# Substitutions in a minibinder against a secreted protein

A tyrosine stands at the end of a β-strand in the target, a secreted protein, and marks one edge of the binding site. The starting design, a 76-residue minibinder, pairs its first strand with this strand and rests its helix on a neighboring patch. All structures and outcomes here are computed predictions, plausible but untested by experiment.

Target sequence: MIRPLALVALALPLLAAKSDPFAGLVAQPPVDCISLSNNDGPSVIDGQTILYRRGAGRVWRTGPVGACPSLAPLTTLVVEVYGGQLCRNDRFRVITPGMSIPSAYCRFDRFTPYVKAAK

Starting binder: DDFVDENPHHIIVDANMLAPDKKDGKLKPVIIRFEINPKKVESDDLDNFKVKVLKGKASKKIIKKQKKRILKVLRQ

The two are predicted to dock like this:
């Protein structure tokens, strides 16, 4: 037949060499609030994604409503918490490394829980 | 709920920084959580902070410097 059989240009994106923070976990319906007791604090993944982790089996994914330009890994998060809970529309500010002036306020969106599959 | 009279409002600051490791002096990642009652933000008593090192190690000098920095931010 033809010689084009060697023409394999598979543009297979090598997705995510970085670890998947949700591997082995199943998303649950979003909730408005999480308790900050006993969690390991936030990890900022990128300018739209903040994780609050508790142990190995539970992660809450959240992020800013709209844009939050200063949000990045290795920033300092300043969060006001009421009653030990963090809720949607609560405000936070970010401090960039090397600066002492905080960002404008950003607001948390809802929190999507990720948990280990049952059993 | 049984959390009716819980401390209704507090501020959590999770600081990411590089700090020197006591073993080799090289800068290494550190994450420190600072927690303070907002009613205490105008006080200069740095013991009003509750501090937990979430990753790495941090000297008392670095923690004290961060407490002062955080108070300046919160007072703005």
């Amino acid at each position: 037949m033809i010689r084009p059989l060697a023409l394999v240009a598979l543009a297979l994106p090598l997705l995510a060499a970085k670890s998947d923070p949700f591997a082995g976990l199943v998303a649950q319906p979003p909730v408005d609030c999480i308790s900050l007791s006993n969690n390991d604090g936030p990890s900022v993944i990128d300018g739209q994604t903040i994780l609050y982790r508790r142990g190995a089996g539970r992660v809450w994914r959240t992020g800013p409503v709209g844009a939050c330009p200063s949000l990045a890994p290795l920033t300092t998060l300043v969060v006001e918490v009421y009653g030990g809970q963090l809720c949607r529309n609560d405000r936070f500010r970010v401090i960039t490394p090397g600066m002492s002036i905080p960002s404008a306020y950003c607001r948390f969106d809802r929190f999507t829980p990720y948990v280990k599959a049952a059993k | 709920d049984d959390f009716v009279d819980e401390n209704p409002h507090h501020i959590i600051v999770d600081a990411n920084m590089l700090a020197p490791d006591k073993k080799d002096g090289k800068l290494k990642p550190v994450i420190i959580r600072f927690e303070i009652n907002p009613k205490k933000v105008e006080s200069d008593d740095l013991d009003n902070f509750k501090v937990k090192v979430l990753k790495g190690k941090a000297s008392k000098k670095i923690i004290k410097k961060q407490k002062k920095r955080i108070l300046k931010v919160l007072r703005q």

Substitutions are always in the binder. Each variant is built on and compared with the template, meaning the best design so far.

## H10R and A15V

Both positions lie in the binder's first strand, where His10 makes a backbone hydrogen bond with target Val81 and Ala15 rests against target Thr76. The calculation favors the variant, which becomes the template. Arg10 keeps the bond, while Val15 only grazes Thr76. Binder Arg33 gains a bond to the backbone of target Leu36, and binder Asn16 loses one to target Thr75. Neither substitution can be credited alone.

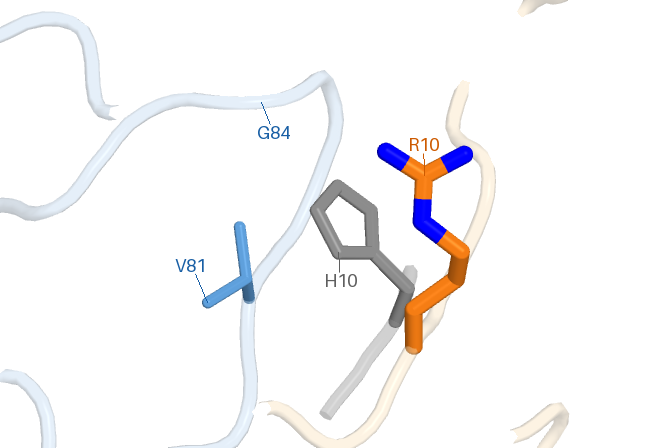
H10R beside target Val81 and Gly84, with the old side chain gray, the new one orange and target residues blue. Throughout, dashed lines are the polar contacts of just the one model drawn; a bond that most other predictions lack is treated as absent in the text.

## D14M and V15H

In the same strand, Asp14 lies against target Pro42 and pairs with the backbone of Leu77, while Val15 skims target Thr76. Computed binding goes down. Met14 adds contact with target Gly41 and His15 hydrogen-bonds to Thr76, but binder Arg33 and Arg69 lose bonds to the target backbone, which may outweigh the local gains.

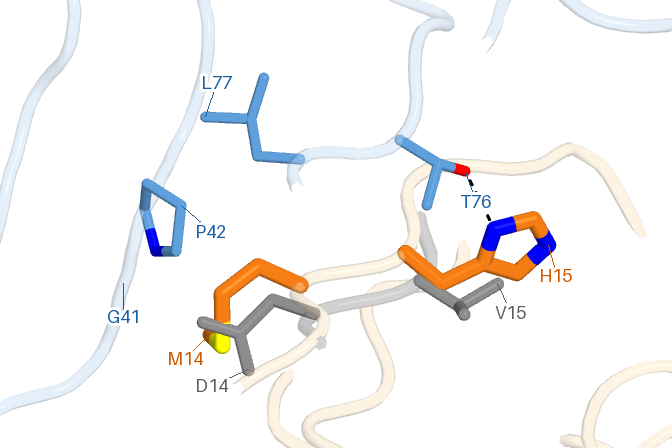
D14M and V15H with target Gly41, Pro42, Thr76 and Leu77.

## R10Y and R69E

Arg10 pairs with target Val81, and Arg69, in the binder's helix, bonds to the backbone of target Met99. Predicted binding is about the same, so the template stays. Tyr10 leans on target Val81 and Gly84, whereas Glu69 finds no lasting partner. Added packing and lost hydrogen bonding may cancel.

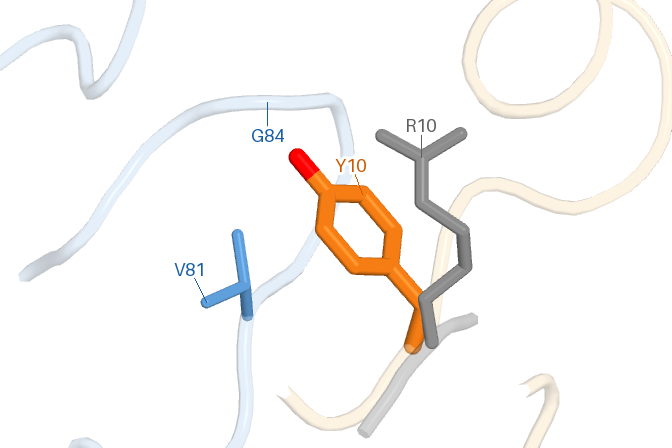
R10Y near target Val81 and Gly84.

## P8W and R10V

Pro8, in the loop before the first strand, shares a backbone bond with target Gly83, as Arg10 does with target Val81. The calculation has no clear preference, and neither substitution is kept. Both bonds survive, and Trp8 lies over target Tyr82 and Gly83, where extra bulk apparently adds little.

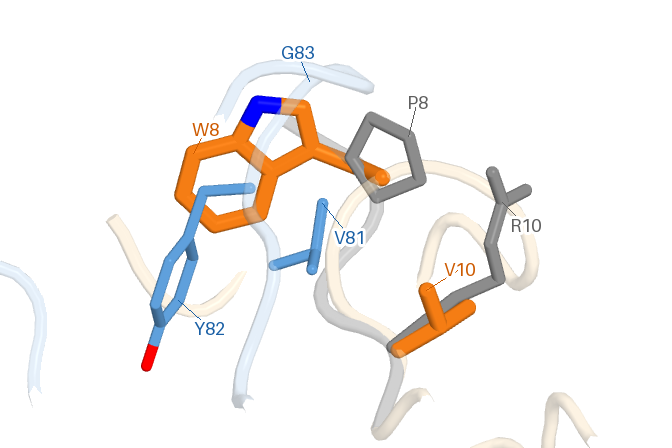
P8W and R10V with target Val81, Tyr82 and Gly83.

## R10L and V15Y

Leucine replaces Arg10, the backbone partner of target Val81, and tyrosine replaces Val15 at the fringe of target Thr76. This variant underperforms in silico. Tyr15 settles against Thr76, but binder Pro8 and His9 lose their bonds to target Gly83 and Glu80 and take other partners. This rearranged strand end may fit less well.

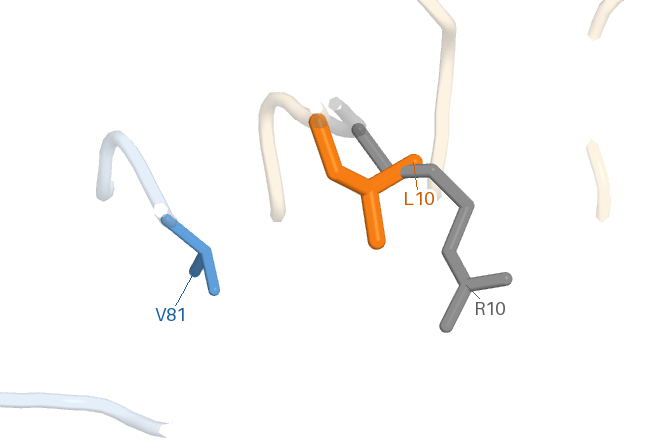
R10L beside target Val81.

## I12V and V73A

Ile12, in the first strand, pairs with target Val79 and touches Val81, while Val73, in the helix, meets target Ile95, Ser100 and Pro102. The modelled interface improves, and both substitutions are carried forward. The smaller residues keep those contacts, Val12 also reaches target Leu36, and binder Gln76 trades a bond to target Ser100 for contact with Pro102. Less bulk may let the surfaces sit closer.

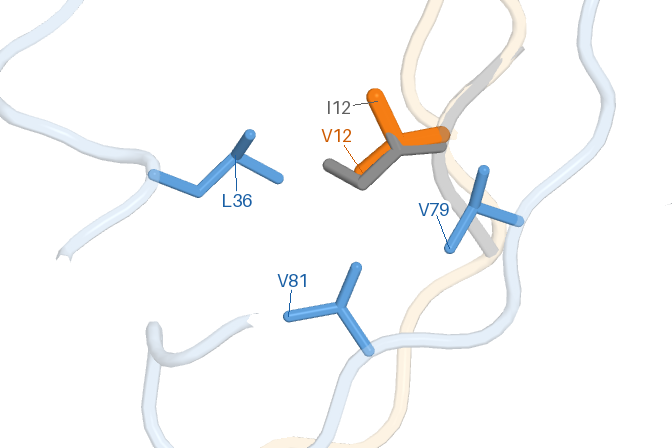
I12V among target Leu36, Val79 and Val81.

## R10E and R69K

Arg10 pairs with target Val81, and Arg69 now hydrogen-bonds to target Thr76 and the backbones of Thr96 and Met99. These substitutions are expected to reduce affinity. Glu10 holds the pairing, but Lys69 makes no stable contact, and binder Pro8 and His9 lose their bonds to target Gly83 and Glu80. Repulsion between Glu10 and Glu80 could contribute.

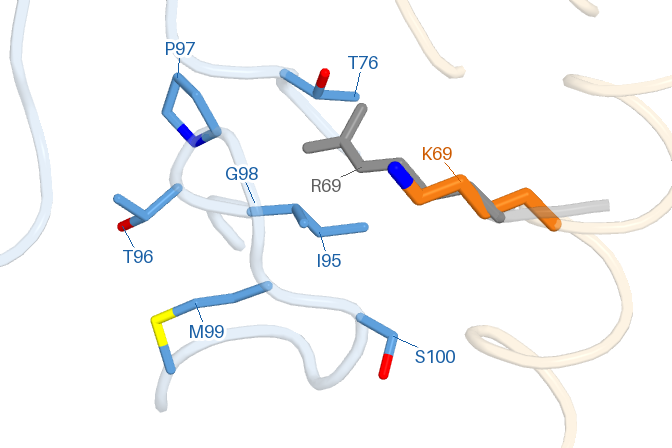
R69K with target Thr76 and the stretch from Ile95 to Ser100.

## R10N, R33F and R69N

Arg33, in the binder's second strand, touches target Leu36 and hydrogen-bonds to Asn39. Arg10 pairs with target Val81, and Arg69 bonds to target Thr76, Thr96 and Met99. Replacing all three is disfavored by the calculation. Asn10 retains its backbone bond, but Phe33 and Asn69 disengage. The likely cost is giving up arginine's long polar reach with nothing in return.

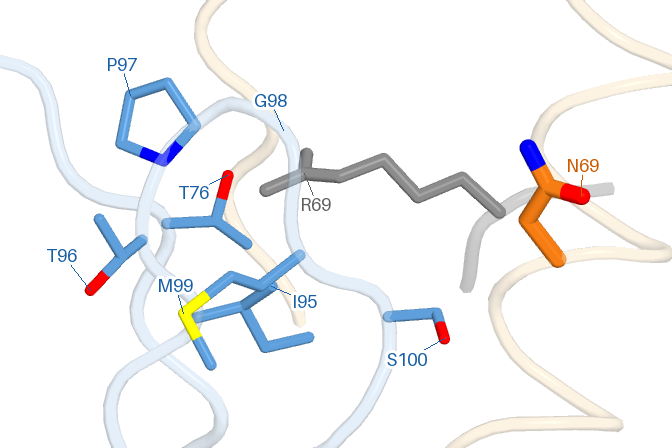
R69N with target Thr76 and Ile95 through Ser100.

## H9F and L74E

His9, at the start of the first strand, contacts and hydrogen-bonds to target Glu80 and Tyr82. Leu74 of the binder's helix only brushes target Val78 and Arg93. Computed binding holds level, and the template is unchanged. Phe9 keeps the packing but cannot make the hydrogen bonds, while Glu74 forms a salt bridge with Arg93, possibly an even trade.

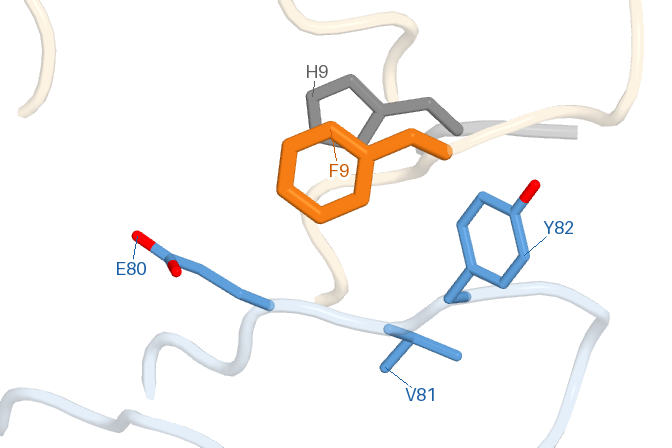
H9F beside target Glu80, Val81 and Tyr82.

## P8G and R69G

Glycine replaces both Pro8, which bonds to target Gly83, and Arg69, which bonds to target Thr76, Thr96 and Met99. The variant outperforms the template in silico and takes its place. Gly8 preserves the backbone bond, and Gly69 has no persistent target contact. The contacts do not explain the gain, though a flexible glycine might ease the loop's approach to Gly83.

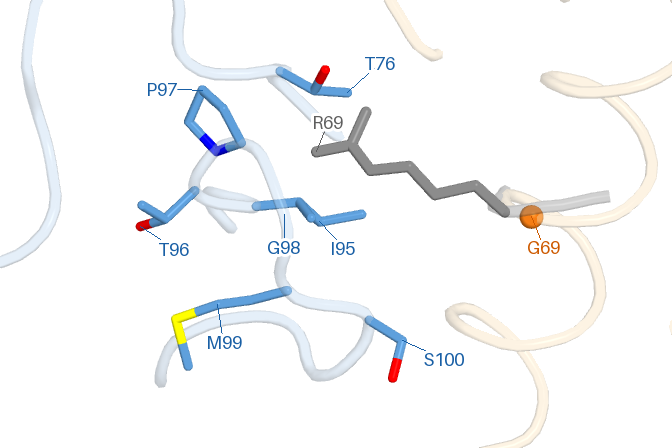
R69G near target Thr76 and the segment from Ile95 to Ser100.

## H9I, R33E and L74I

His9 engages target Glu80 and Tyr82, Arg33 bonds to target Leu36 and Asn39, and binder Leu74 skims target Val78 and Arg93. The modelled interface deteriorates. Ile9 packs without the bond to Glu80, Glu33 scarcely reaches target Gly41 and Pro42, and Ile74 remains peripheral. Uncompensated loss of hydrogen bonds is a plausible cause.

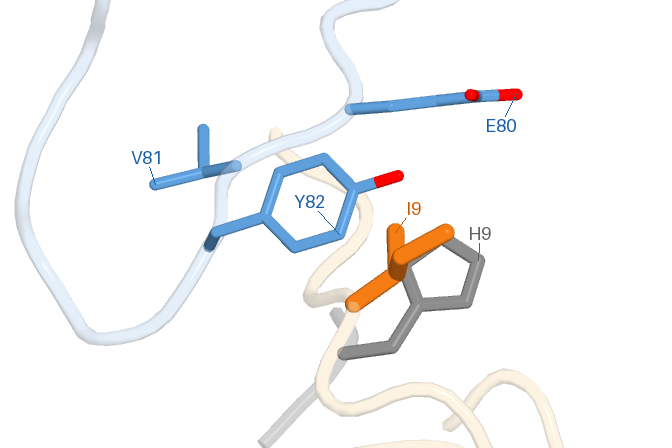
H9I with target Glu80, Val81 and Tyr82.

## H9I, I11V and D14S

Along the first strand, His9 bonds to target Glu80, Ile11 lightly touches target Val78 through Glu80, and Asp14 meets target Pro42 and Leu77. Predicted affinity falls. Ile9 retains only target Tyr82, Val11 stays marginal, and Ser14 keeps the aspartate's contacts. Losing the hold on Glu80 may matter, as may looser packing at binder Arg10 and Val12.

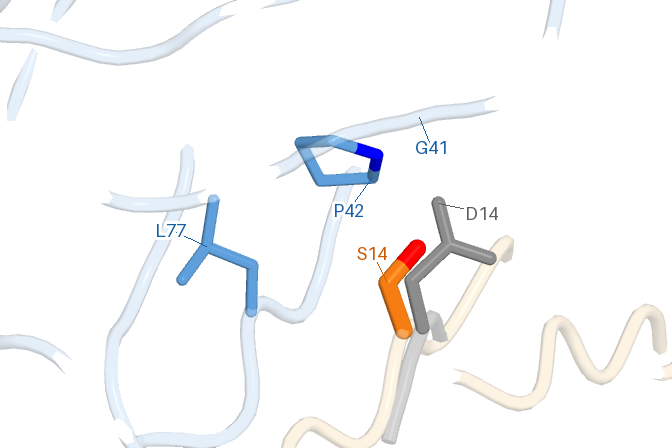
D14S beside target Gly41, Pro42 and Leu77.

## D14Q and R33Q

Asp14 sits against target Pro42 and pairs with Leu77, while Arg33 bonds to target Leu36 and Asn39. The calculation disfavors the two glutamines. Gln14 merely reproduces the old contacts, Gln33 lets go of the target, and binder Val12 parts from Leu36. Nothing appears to make up for the losses around that leucine.

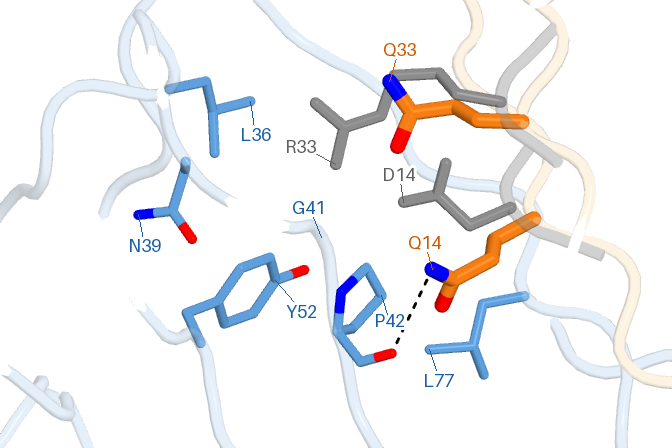
D14Q and R33Q with target Leu36, Asn39, Pro42, Tyr52 and Leu77.

## V13I, D14W and R33Q

Val13, in the first strand, touches target Val78. Asp14 meets target Pro42 and Leu77, and Arg33 holds target Leu36 and Asn39. Computed binding goes up, making this the new template. Ile13 stays on Val78 and Gln33 again disengages, but Trp14 keeps the backbone bond and spreads across target Leu36, Pro42, Tyr52 and Val79.

The preceding variant also carries R33Q, so the difference lies at positions 13 and 14. A broad indole ring probably suits this largely nonpolar patch, although its effect is not separated from that of Ile13.

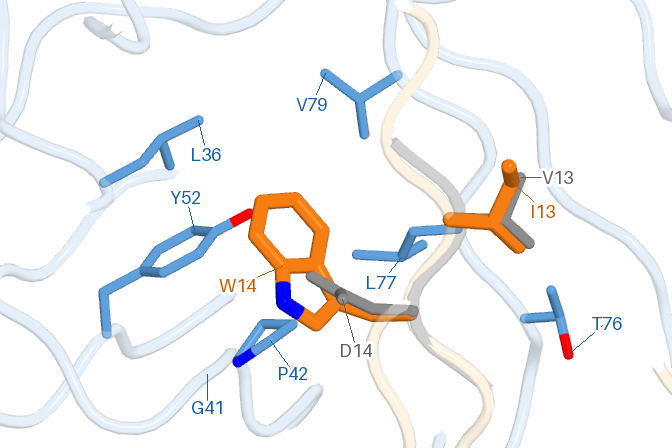
D14W and V13I with target residues including Leu36, Pro42, Tyr52 and Val79.

## V12A, I13V and L54V

Val12 and Ile13 rest on target Val81 and Val78 respectively, and Leu54, in the binder's third strand, grazes target Asp40 and Gly41. Shortening all three is expected to reduce affinity. Val13 still meets Val78 and Val54 contacts Asp40, but Ala12 keeps only its backbone bond to target Val79. Alanine may be too short to cover Val81.

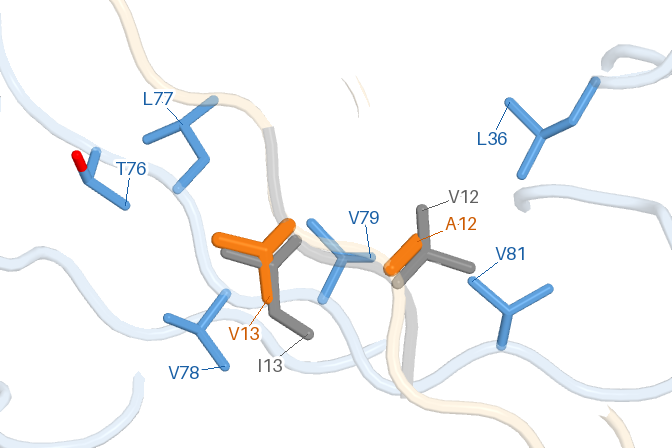
V12A and I13V with target Leu36, Val78, Val79 and Val81.

## H9Y and R10Y

His9 bonds to target Glu80 and touches Tyr82, while Arg10 both pairs with and leans on target Val81. In silico, the double tyrosine variant underperforms. The old contacts persist, with extra packing of Tyr9 against Glu80 and Tyr10 against target Gly84, so the contacts leave the decline unexplained.

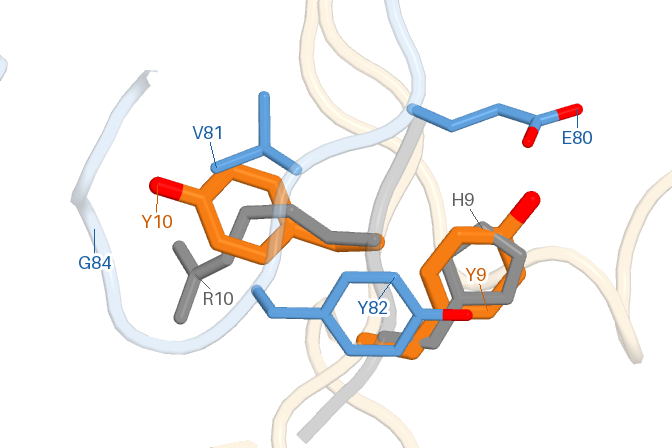
R10Y and H9Y beside target Glu80, Val81, Tyr82 and Gly84.

## G8P and I13V

Gly8, bonded to the backbone of target Gly83, and Ile13, against target Val78, revert to their starting residues. Computed binding drops. Pro8 loses the bond and Val13 keeps its contact, while binder Arg10 and Lys72 stop packing against target Val81 and Ser100. Proline's rigidity, valine's smaller surface or both may be responsible.

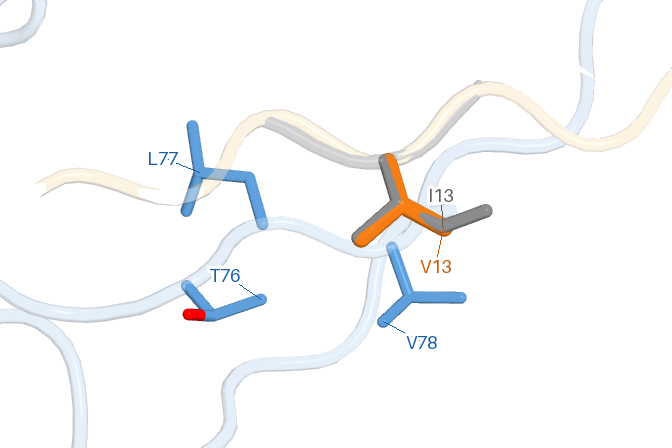
I13V near target Thr76, Leu77 and Val78.

## R10F and I13Y

Aromatic residues replace Arg10, on target Val81, and Ile13, on target Val78. The pair is disfavored by the calculation. Both rings keep those partners, but binder Val12 shifts its packing from Val81 to target Val79, and binder Ala73 leaves target Pro102. The added bulk may disturb how strand and helix are seated.

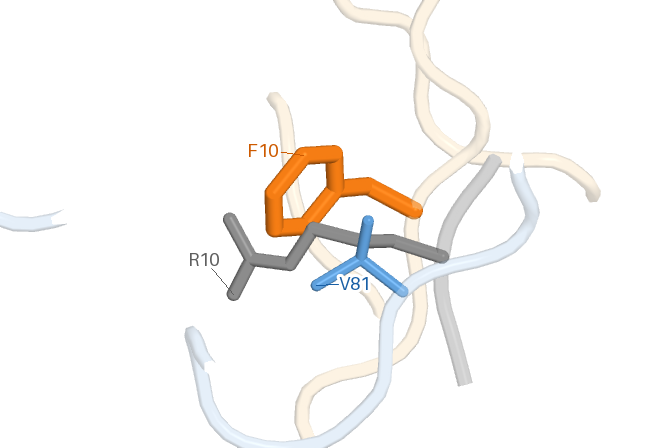
R10F beside target Val81.

## R10Q and K72I

Arg10 lies along target Val81, and Lys72, in the helix, touches target Ser100. Predicted affinity is essentially unchanged, and the template is retained. Gln10 makes the same contacts as arginine, while Ile72 hardly reaches Ser100, suggesting that neither positive charge is essential.

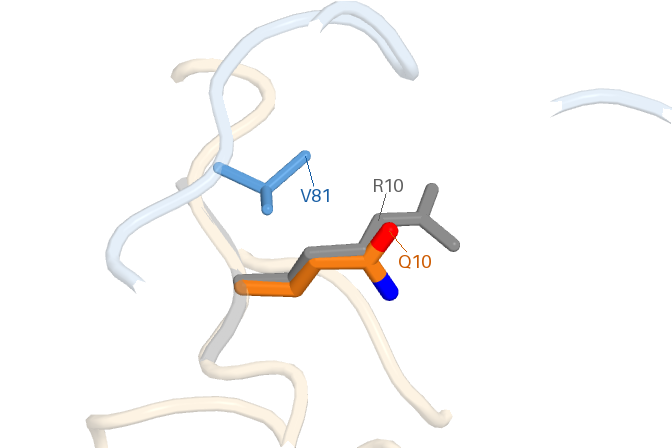
R10Q next to target Val81.

## The resulting design

The best design overall is the template formed by V13I, D14W and R33Q, which also inherits P8G, H10R, I12V, A15V, R69G and V73A. It far outperforms the starting design in silico, and its interface is predicted with confidence.

Final binder: DDFVDENGHRIVIWVNMLAPDKKDGKLKPVIIQFEINPKKVESDDLDNFKVKVLKGKASKKIIKKQKKGILKALRQ

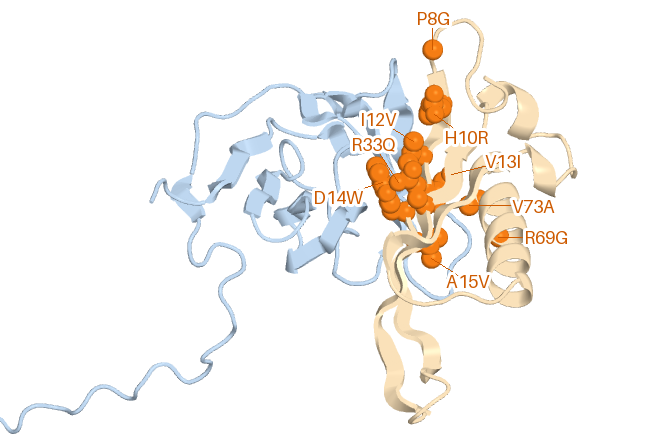
The whole final complex, with the target pale blue, the binder pale orange and side chains that differ from the start as orange spheres.

## What the target wants from a binder

The predictions favor a binder whose backbone at positions 8, 10, 12 and 14 pairs with target Gly83, Val81, Val79 and Leu77. The preferred side chains along this strand are nonpolar and matched to the available space: valine at 12 against target Val81, isoleucine at 13 against Val78, and tryptophan at 14 across Leu36, Pro42, Tyr52 and Val79. At the strand's entrance, they favor glycine at 8, a histidine at 9 that bonds to target Glu80, and a long polar residue such as arginine or glutamine at 10.

Binder Asn16 and Leu18 cover target Leu74, while Lys72, a small Ala73 and Gln76 meet the target loop from Ser100 to Pro102. The binder's arginines at 33 and 69 are dispensable in some combinations, despite their hydrogen bonds.

The calculations argue against variants with isoleucine at 9, glutamate at 10, alanine at 12, tyrosine or a return to valine at 13, or an aromatic ring at 15, and against removing Arg33 without new packing on target Leu36. Each of these is tested alongside other substitutions, so the predicted preferences apply most firmly to the combinations described.